Client: The surface my binder covers is a helix and its neighbouring strand and loops on a NERD domain-containing protein from Actinomycetes. The design is a 64-residue helical minibinder.

Target sequence: MTEGVAPLVALIGFKRSKWAWMGGHRVLTVRDGRVRVLGRKGVDLDVPVREMTARLTRARAIEVRAPEQSAIIFGVLELGNLHTELRQILVAESEGAELIGPAPTGFLGVYSPKAVTGQAQVGRAITEALHARGVGQG

Starting binder: DRLRRELERYKRQFERNARLLERFRQTLPRDSPRYAFLMQLLVQLLQEAAQKIRELEAEIAREA

A model of the two together, with the target as the first chain:
């Protein structure tokens, strides 16, 4: 029996705490019951979905918590100068997955330049997609 | 030989991405934003790899 929900892939901004400087872009994946945050040089987070919670804040960031780990993730609106390694990860992980990304793909796959402008819209979509895959409510 | 290993790495990367591009062309709706986004990324990756391959082949030829 397979789950009825496709793997998730999203381009995100990543911080280890609310006080930290943003460490740049990452690729978030949810696949095989695990949430991973993939960076250029390695994996920044790798946690079972059942051990993680995620909550969209009033600041429109996503607070994620796991045993002995926490982080803040953000939706990304523009592709910008995305490093080649991250582009490779994105395309490789996206086969067969739900992709939540910046323009031109738009929010939740809905393309509209005006509708894609808010980090909160992308952040809400990612939060909902995490919850749909078993990540707890924060 | 380091140059030849690096060349082979880029060739394999190019071939893998070319196959992925063809699979997305066959499986994704052409009018979807997802198609446009993924195809843009793949074209960029293929162009970058092709340029690197040309540079490495020229360097290897100068050493022959």

Consultant: All structures and outcomes here come from computation, and none from experiment. The binder's first helix lies against target Gln88, Val91, Ser94 and Glu95, while its second runs from target Thr84 and Arg87 to Leu99 and beyond. Each step is compared with the parent, the best design so far.

Client: Step 1 is F24Y, in the binder's first helix, where Phe24 rests against target Ser94 and Glu95. Is it predicted to help, hurt or be neutral?

Consultant: It helps, and F24Y is carried forward. Tyr24 forms a hydrogen bond to target Glu95. The added hydroxyl probably suits this polar loop, giving it a partner while keeping the aromatic ring.

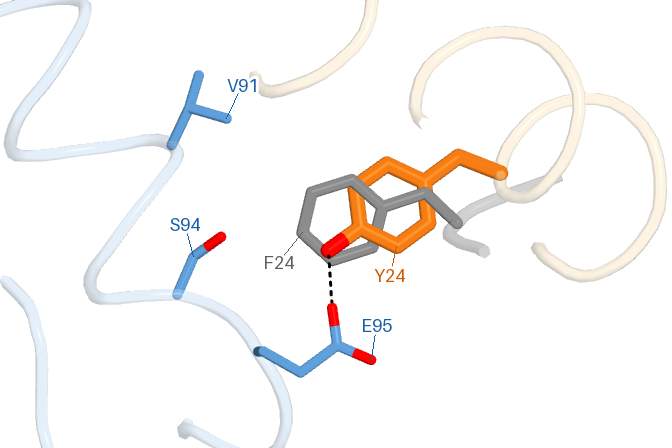
F24Y beside target Val91, Ser94 and Glu95, with the old side chain gray, the new one orange and target residues blue. Each close-up shows one of several predicted models, with close polar atoms joined by dashes; the discussion ignores those that don't recur across predictions.

Client: Step 2 is L45F, in the second helix. Leu45 touches target Arg87 and Gln88. Does the variant show enhanced predicted affinity over the parent?

Consultant: No, greatly diminished, so leucine stays. No reliable bound arrangement emerges, leaving no new contacts to read. A rigid ring may be too bulky this close to the target helix.

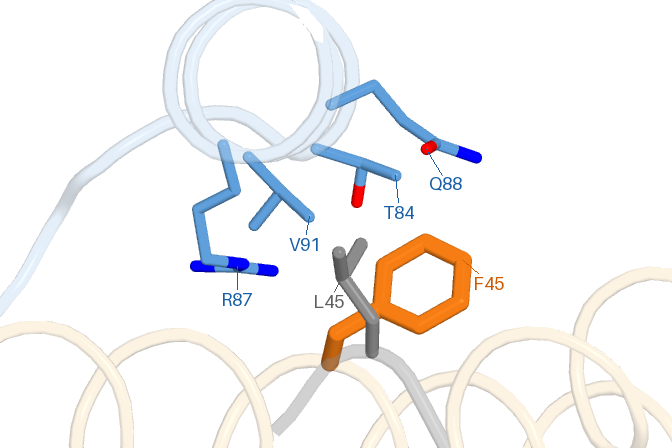
L45F with target Thr84, Arg87, Gln88 and Val91.

Client: Step 3 pairs R34I and E48S in the second helix. Arg34 hydrogen-bonds to the backbone of target Ser94 and Ala97, while Glu48 hydrogen-bonds to target Thr84 and forms a salt bridge with Arg87. Is modelled binding worse or better?

Consultant: Worse, and neither is kept. Ile34 only grazes target Leu108, and Ser48 hardly reaches Thr84. Losing polar anchors at both ends of the interface is the likely cost, though their shares cannot be separated.

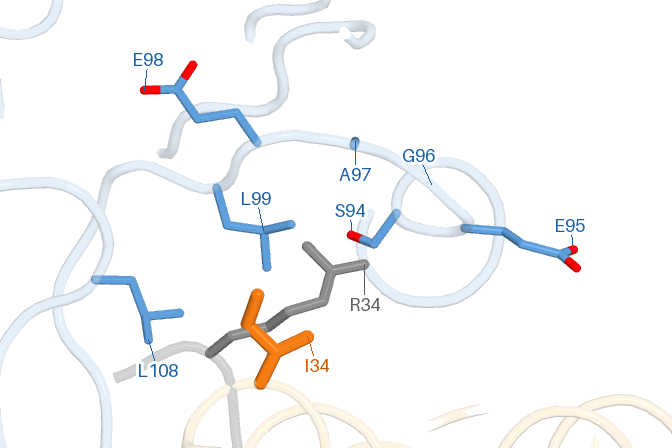
R34I with target Ser94, Ala97, Leu99 and Leu108.

Client: Step 4 combines L41Y and L45M. Leu41, midway along the second helix, contacts target Leu79, Arg87, Leu90 and Val91, and Leu45 meets target Arg87 and Gln88. True or false: the variant is expected to bind less tightly than the parent.

Consultant: True, far less tightly, so both leucines remain. The complex cannot be modelled with confidence. Tyrosine may crowd a largely nonpolar site, but methionine could also be responsible.

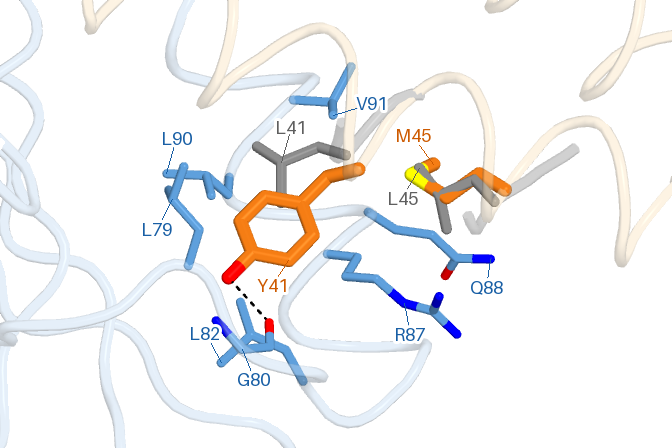
L41Y and L45M with target Leu79, Arg87, Gln88, Leu90 and Val91.

Client: Step 5 joins R34K and L41V. Arg34 holds the target backbone at Ser94 and Ala97, and Leu41 sits among target Leu79, Arg87, Leu90 and Val91. How do the predictions rate the pair?

Consultant: Neutral, so the parent stands. Lys34 keeps the backbone bonds and adds contact with target Leu99, while the shorter Val41 loses target Leu90. A gain and a loss may cancel, or both may matter little.

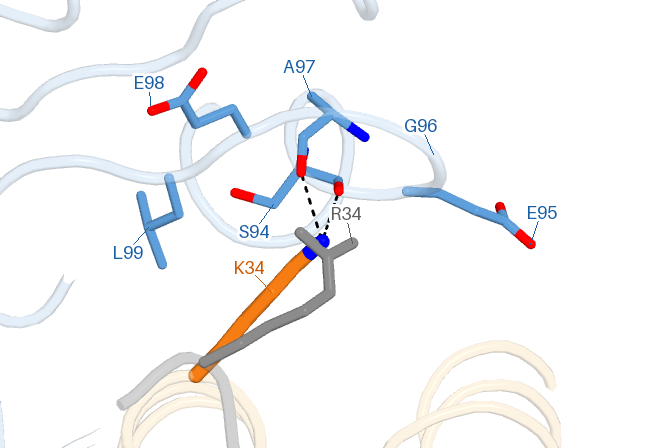
R34K with target Ser94, Ala97 and Leu99.

Client: Step 6 is L38M, in the second helix, where Leu38 leans on target Leu99. Is computed affinity enhanced?

Consultant: No, diminished, and Leu38 stays. Met38 reaches target Val91 and Ser94 as well as Leu99, so the contacts don't explain the drop. Possibly the more flexible methionine costs more to hold in place.

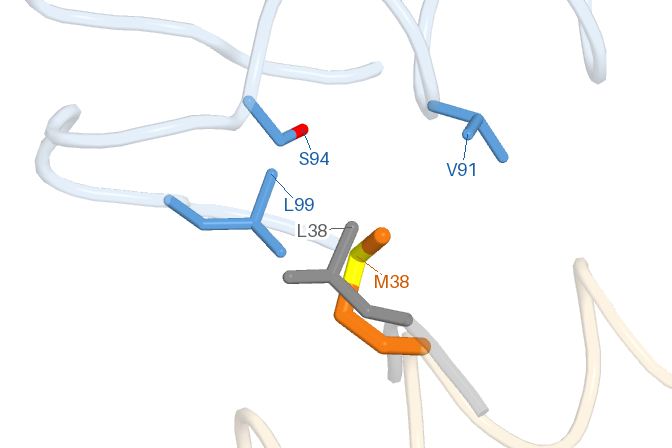
L38M with target Val91, Ser94 and Leu99.

Client: Step 7 is R23K. Arg23, in the first helix, forms a salt bridge with target Glu95. Is predicted binding worse or better?

Consultant: Neither; it is unchanged, and the parent keeps arginine. Lys23 makes the same salt bridge, suggesting that either positive side chain can serve here.

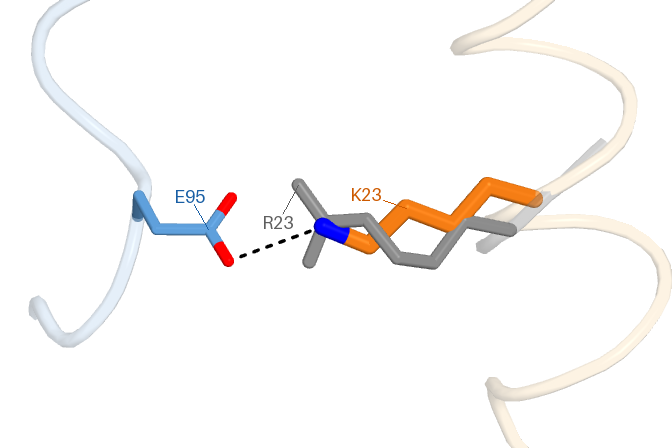
R23K with target Glu95.

Client: Step 8 is Q40Y, in the second helix, where Gln40 touches target Leu79. True or false: the variant is modelled to bind less tightly.

Consultant: False; binding is roughly equal, and the mutation is not adopted. Tyr40 meets target Leu79 and Pro104, but binder Leu41 loses its contact with Leu79. The ring may simply trade one contact for another.

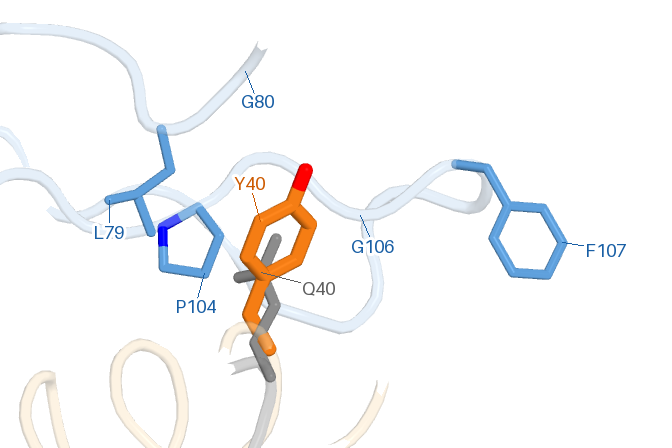
Q40Y with target Leu79 and Pro104.

Client: Step 9 brings P33D and Q47G, both in the second helix. Neither Pro33 nor Gln47 touches the target consistently in the parent. Is the pair expected to help, hurt or be neutral?

Consultant: It helps, and both join F24Y in the parent. Asp33 lies against target Ala103 and hydrogen-bonds to Ser112, while Gly47 makes no lasting contact. Binder Tyr24 also gains bonds to the backbone of target Val91 and Glu95, though these appear in steps 3 and 5 without an overall gain. Aspartate's new polar contact is a plausible cause, but neither mutation is tested alone.

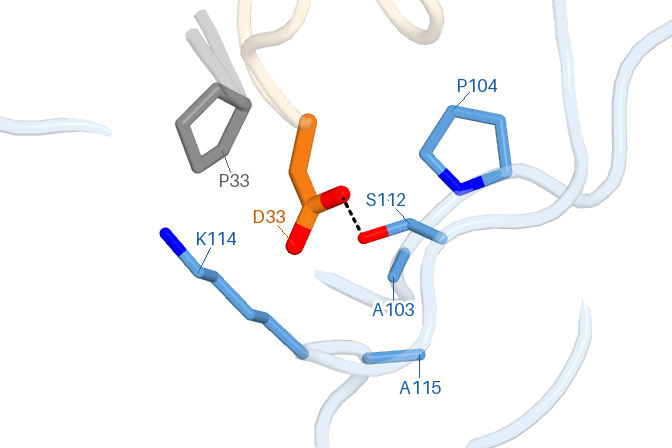
P33D with target Ala103, Pro104 and Ser112.

Client: Step 10 tries L45F on this new parent, where Leu45 contacts target Arg87, Gln88 and Val91. Does predicted affinity rise?

Consultant: No, it falls sharply, and leucine stays. Again there is no trustworthy placement of the binder. The same result in two backgrounds suggests that the site itself accommodates phenylalanine poorly.

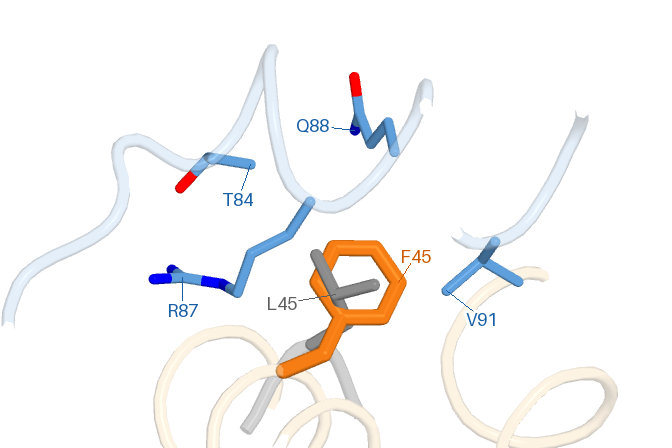
L45F beside target Thr84, Arg87, Gln88 and Val91.

Client: Step 11 is L20M, in the first helix, where Leu20 rests on target Val91. Is computed binding worse or better?

Consultant: Neither, so Leu20 remains. Met20 keeps target Val91 and adds Ala92, and binder Asp33 picks up target Leu108. Both nonpolar side chains probably cover the valine adequately, with little to gain from extra reach.

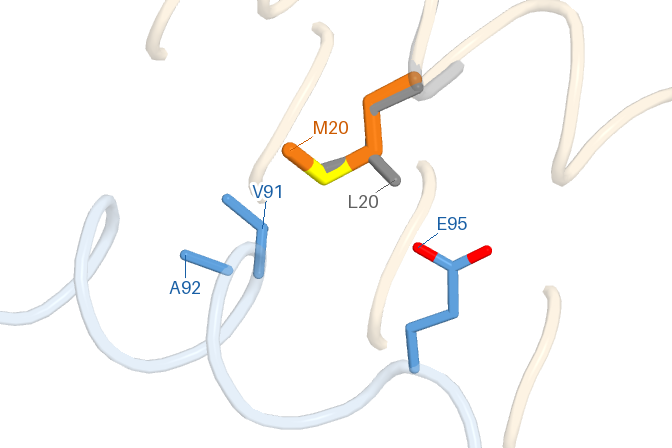
L20M with target Val91, Ala92 and Glu95.

Client: Step 12 is R34K alone. Here Arg34 bonds to the backbone of target Ser94 and Ala97 and touches Leu99. True or false: the variant is predicted to bind less tightly.

Consultant: False; it is predicted to bind more tightly, and R34K is carried forward. Lys34 preserves those interactions and also nestles against target Ser94, although binder Leu41 loses target Leu79. Its compact charged tip may fit the backbone carbonyls better. This hints that L41V offsets a benefit in step 5, though the parents differ.

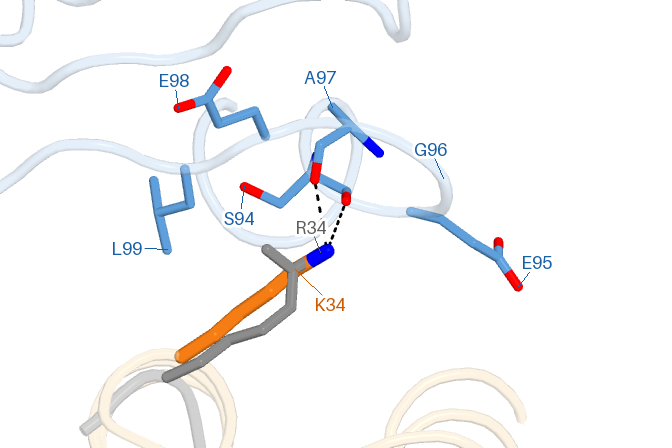
R34K beside target Ser94, Ala97 and Leu99.

Client: Step 13 is A36Q. Ala36, in the second helix, has no persistent contact with the target. What is its predicted rating?

Consultant: Neutral, and alanine stays. Gln36 finds no regular partner either, which probably explains why the longer polar side chain adds nothing.

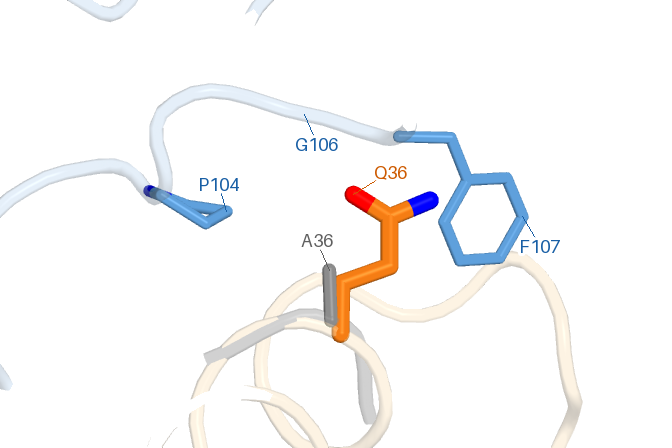
A36Q with target Pro104, Gly106 and Phe107.

Client: Step 14 combines L21M and F37M. Leu21, in the first helix, makes no stable target contact, while Phe37, in the second, lies on target Leu90 and Leu99. Is modelled affinity enhanced?

Consultant: No, comparable, and neither is kept. Met21 stays uninvolved, and Met37 keeps target Leu99 while exchanging Leu90 for Leu79 and Gly101. A flexible nonpolar chain seems able to stand in for the ring.

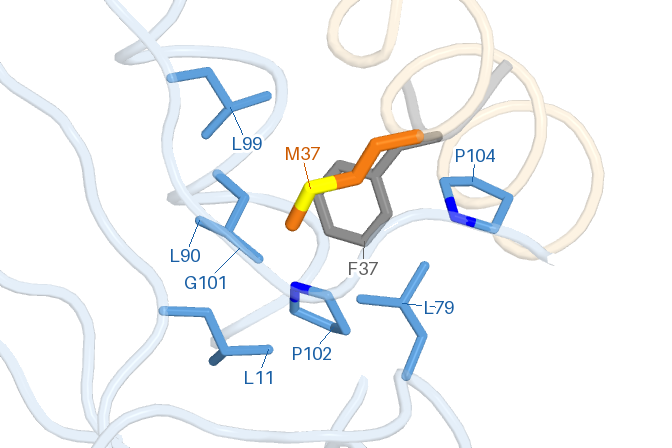
F37M with target Leu79, Leu90, Leu99 and Gly101.

Client: Step 15 is L20R, replacing a leucine that touches target Val91. Is binding expected to be worse or better?

Consultant: Worse, so the parent stands. Arg20 contacts target Val91 and Ala92, just as methionine does, so the partners alone don't explain it. The likely difference is the cost of placing a charge against nonpolar side chains.

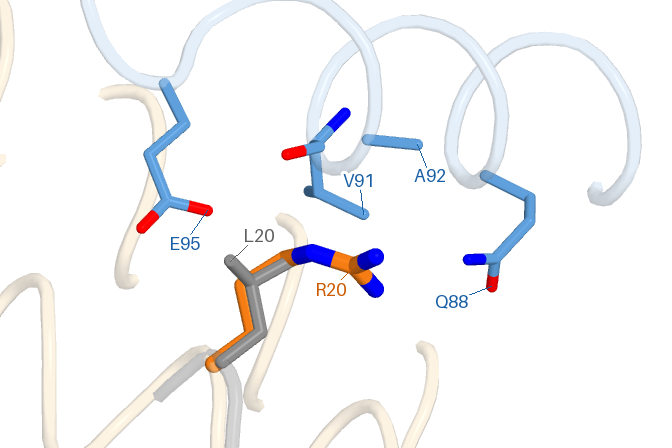
L20R with target Gln88, Val91, Ala92 and Glu95.

Client: Step 16 is L42A, in the second helix, where Leu42 sits against target Val91. True or false: computed binding is weaker than the parent's.

Consultant: True, by a large margin, and Leu42 stays. Ala42 scarcely reaches target Val91, and binder Leu38 loses that contact too. Binder Tyr24 settles against target Val91 and Ser94 without making up the loss. Alanine probably leaves a hollow in the nonpolar cluster around the valine.

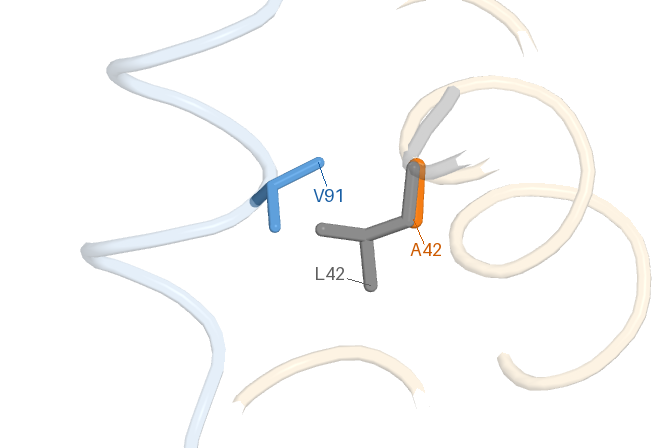
L42A with target Val91.

Client: Step 17 pairs Y24F and F37G. Tyr24 touches target Glu95 and bonds to the backbone of Val91 and Glu95, while Phe37 covers target Leu90 and Leu99. In the predictions, does the pair help, hurt or do neither?

Consultant: It hurts badly and is dropped. Phe24 still touches target Glu95 but cannot make those hydrogen bonds, and Gly37 has no dependable contact. Binder Lys34 also loses its snug fit against target Ser94, as does Leu45 against target Gln88. Glycine probably uncovers the nonpolar patch and may loosen the helix, but the missing hydroxyl could contribute too.

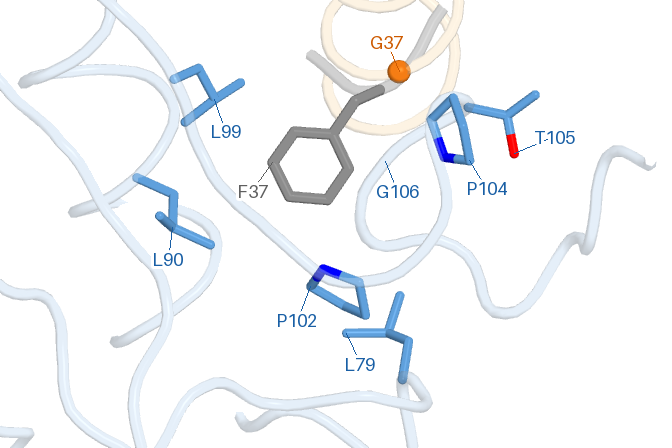
F37G with target Leu79, Leu90, Leu99 and Pro102.

Client: Step 18 is F37M alone, replacing the ring that lies on target Leu90 and Leu99. Does the variant show enhanced predicted affinity?

Consultant: No, comparable, so Phe37 remains. Met37 touches target Leu11, Leu79, Leu99, Gly101 and Pro104, but no longer Leu90. As in step 14, nonpolar bulk seems sufficient, and a wider spread of contacts brings no advantage.

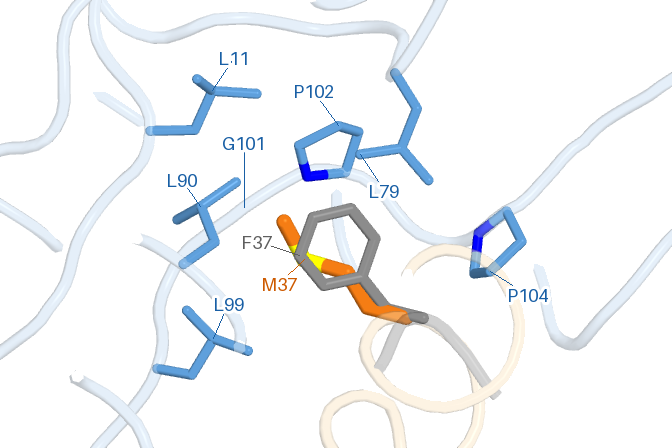
F37M with target Leu11, Leu79, Leu90, Leu99, Gly101 and Pro104.

Client: Which design comes out best overall?

Consultant: The parent from step 12, carrying F24Y, P33D, R34K and Q47G. It is predicted to bind far better than the starting design, and its interface is modelled with confidence.

Final binder: DRLRRELERYKRQFERNARLLERYRQTLPRDSDKYAFLMQLLVQLLGEAAQKIRELEAEIAREA

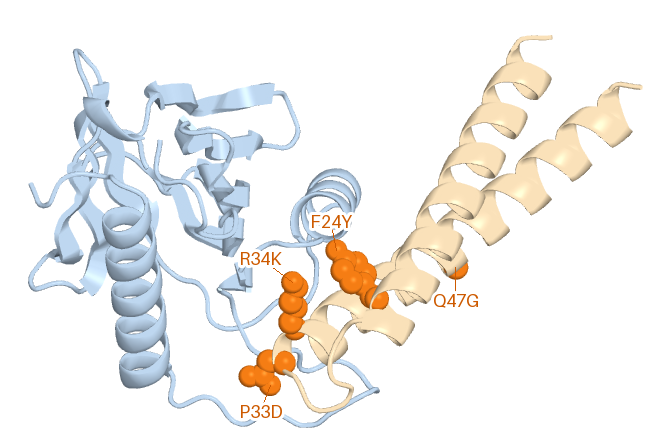
The whole final complex, with the target pale blue, the binder pale orange and side chains that differ from the start as orange spheres.

Client: What does this target want from a binder?

Consultant: The predictions favor a nonpolar centre over target Leu90, Val91 and Leu99, supplied by binder leucines 20, 38, 41, 42 and 45 and a large hydrophobic residue at 37. Methionine is tolerated at 20 and 37, but disfavored at 38.

Around that centre, they favor polar anchors: tyrosine at 24 and lysine at 34 to bond with the target backbone where its helix ends, and arginine or lysine at 23 for target Glu95. Aspartate at 33 reaches target Ser112, though its benefit is seen only alongside Q47G. Binder Glu48 pairs with target Thr84 and Arg87, and binder Asn17 and Gln44, both untested, bond to target Gln88 and Arg87 respectively.

The predictions argue against phenylalanine at 45, alanine at 42 and arginine at 20. On the evidence of paired mutations, they also disfavor L41Y with L45M, stripping the anchors at 34 and 48, and removing both the hydroxyl at 24 and the side chain at 37.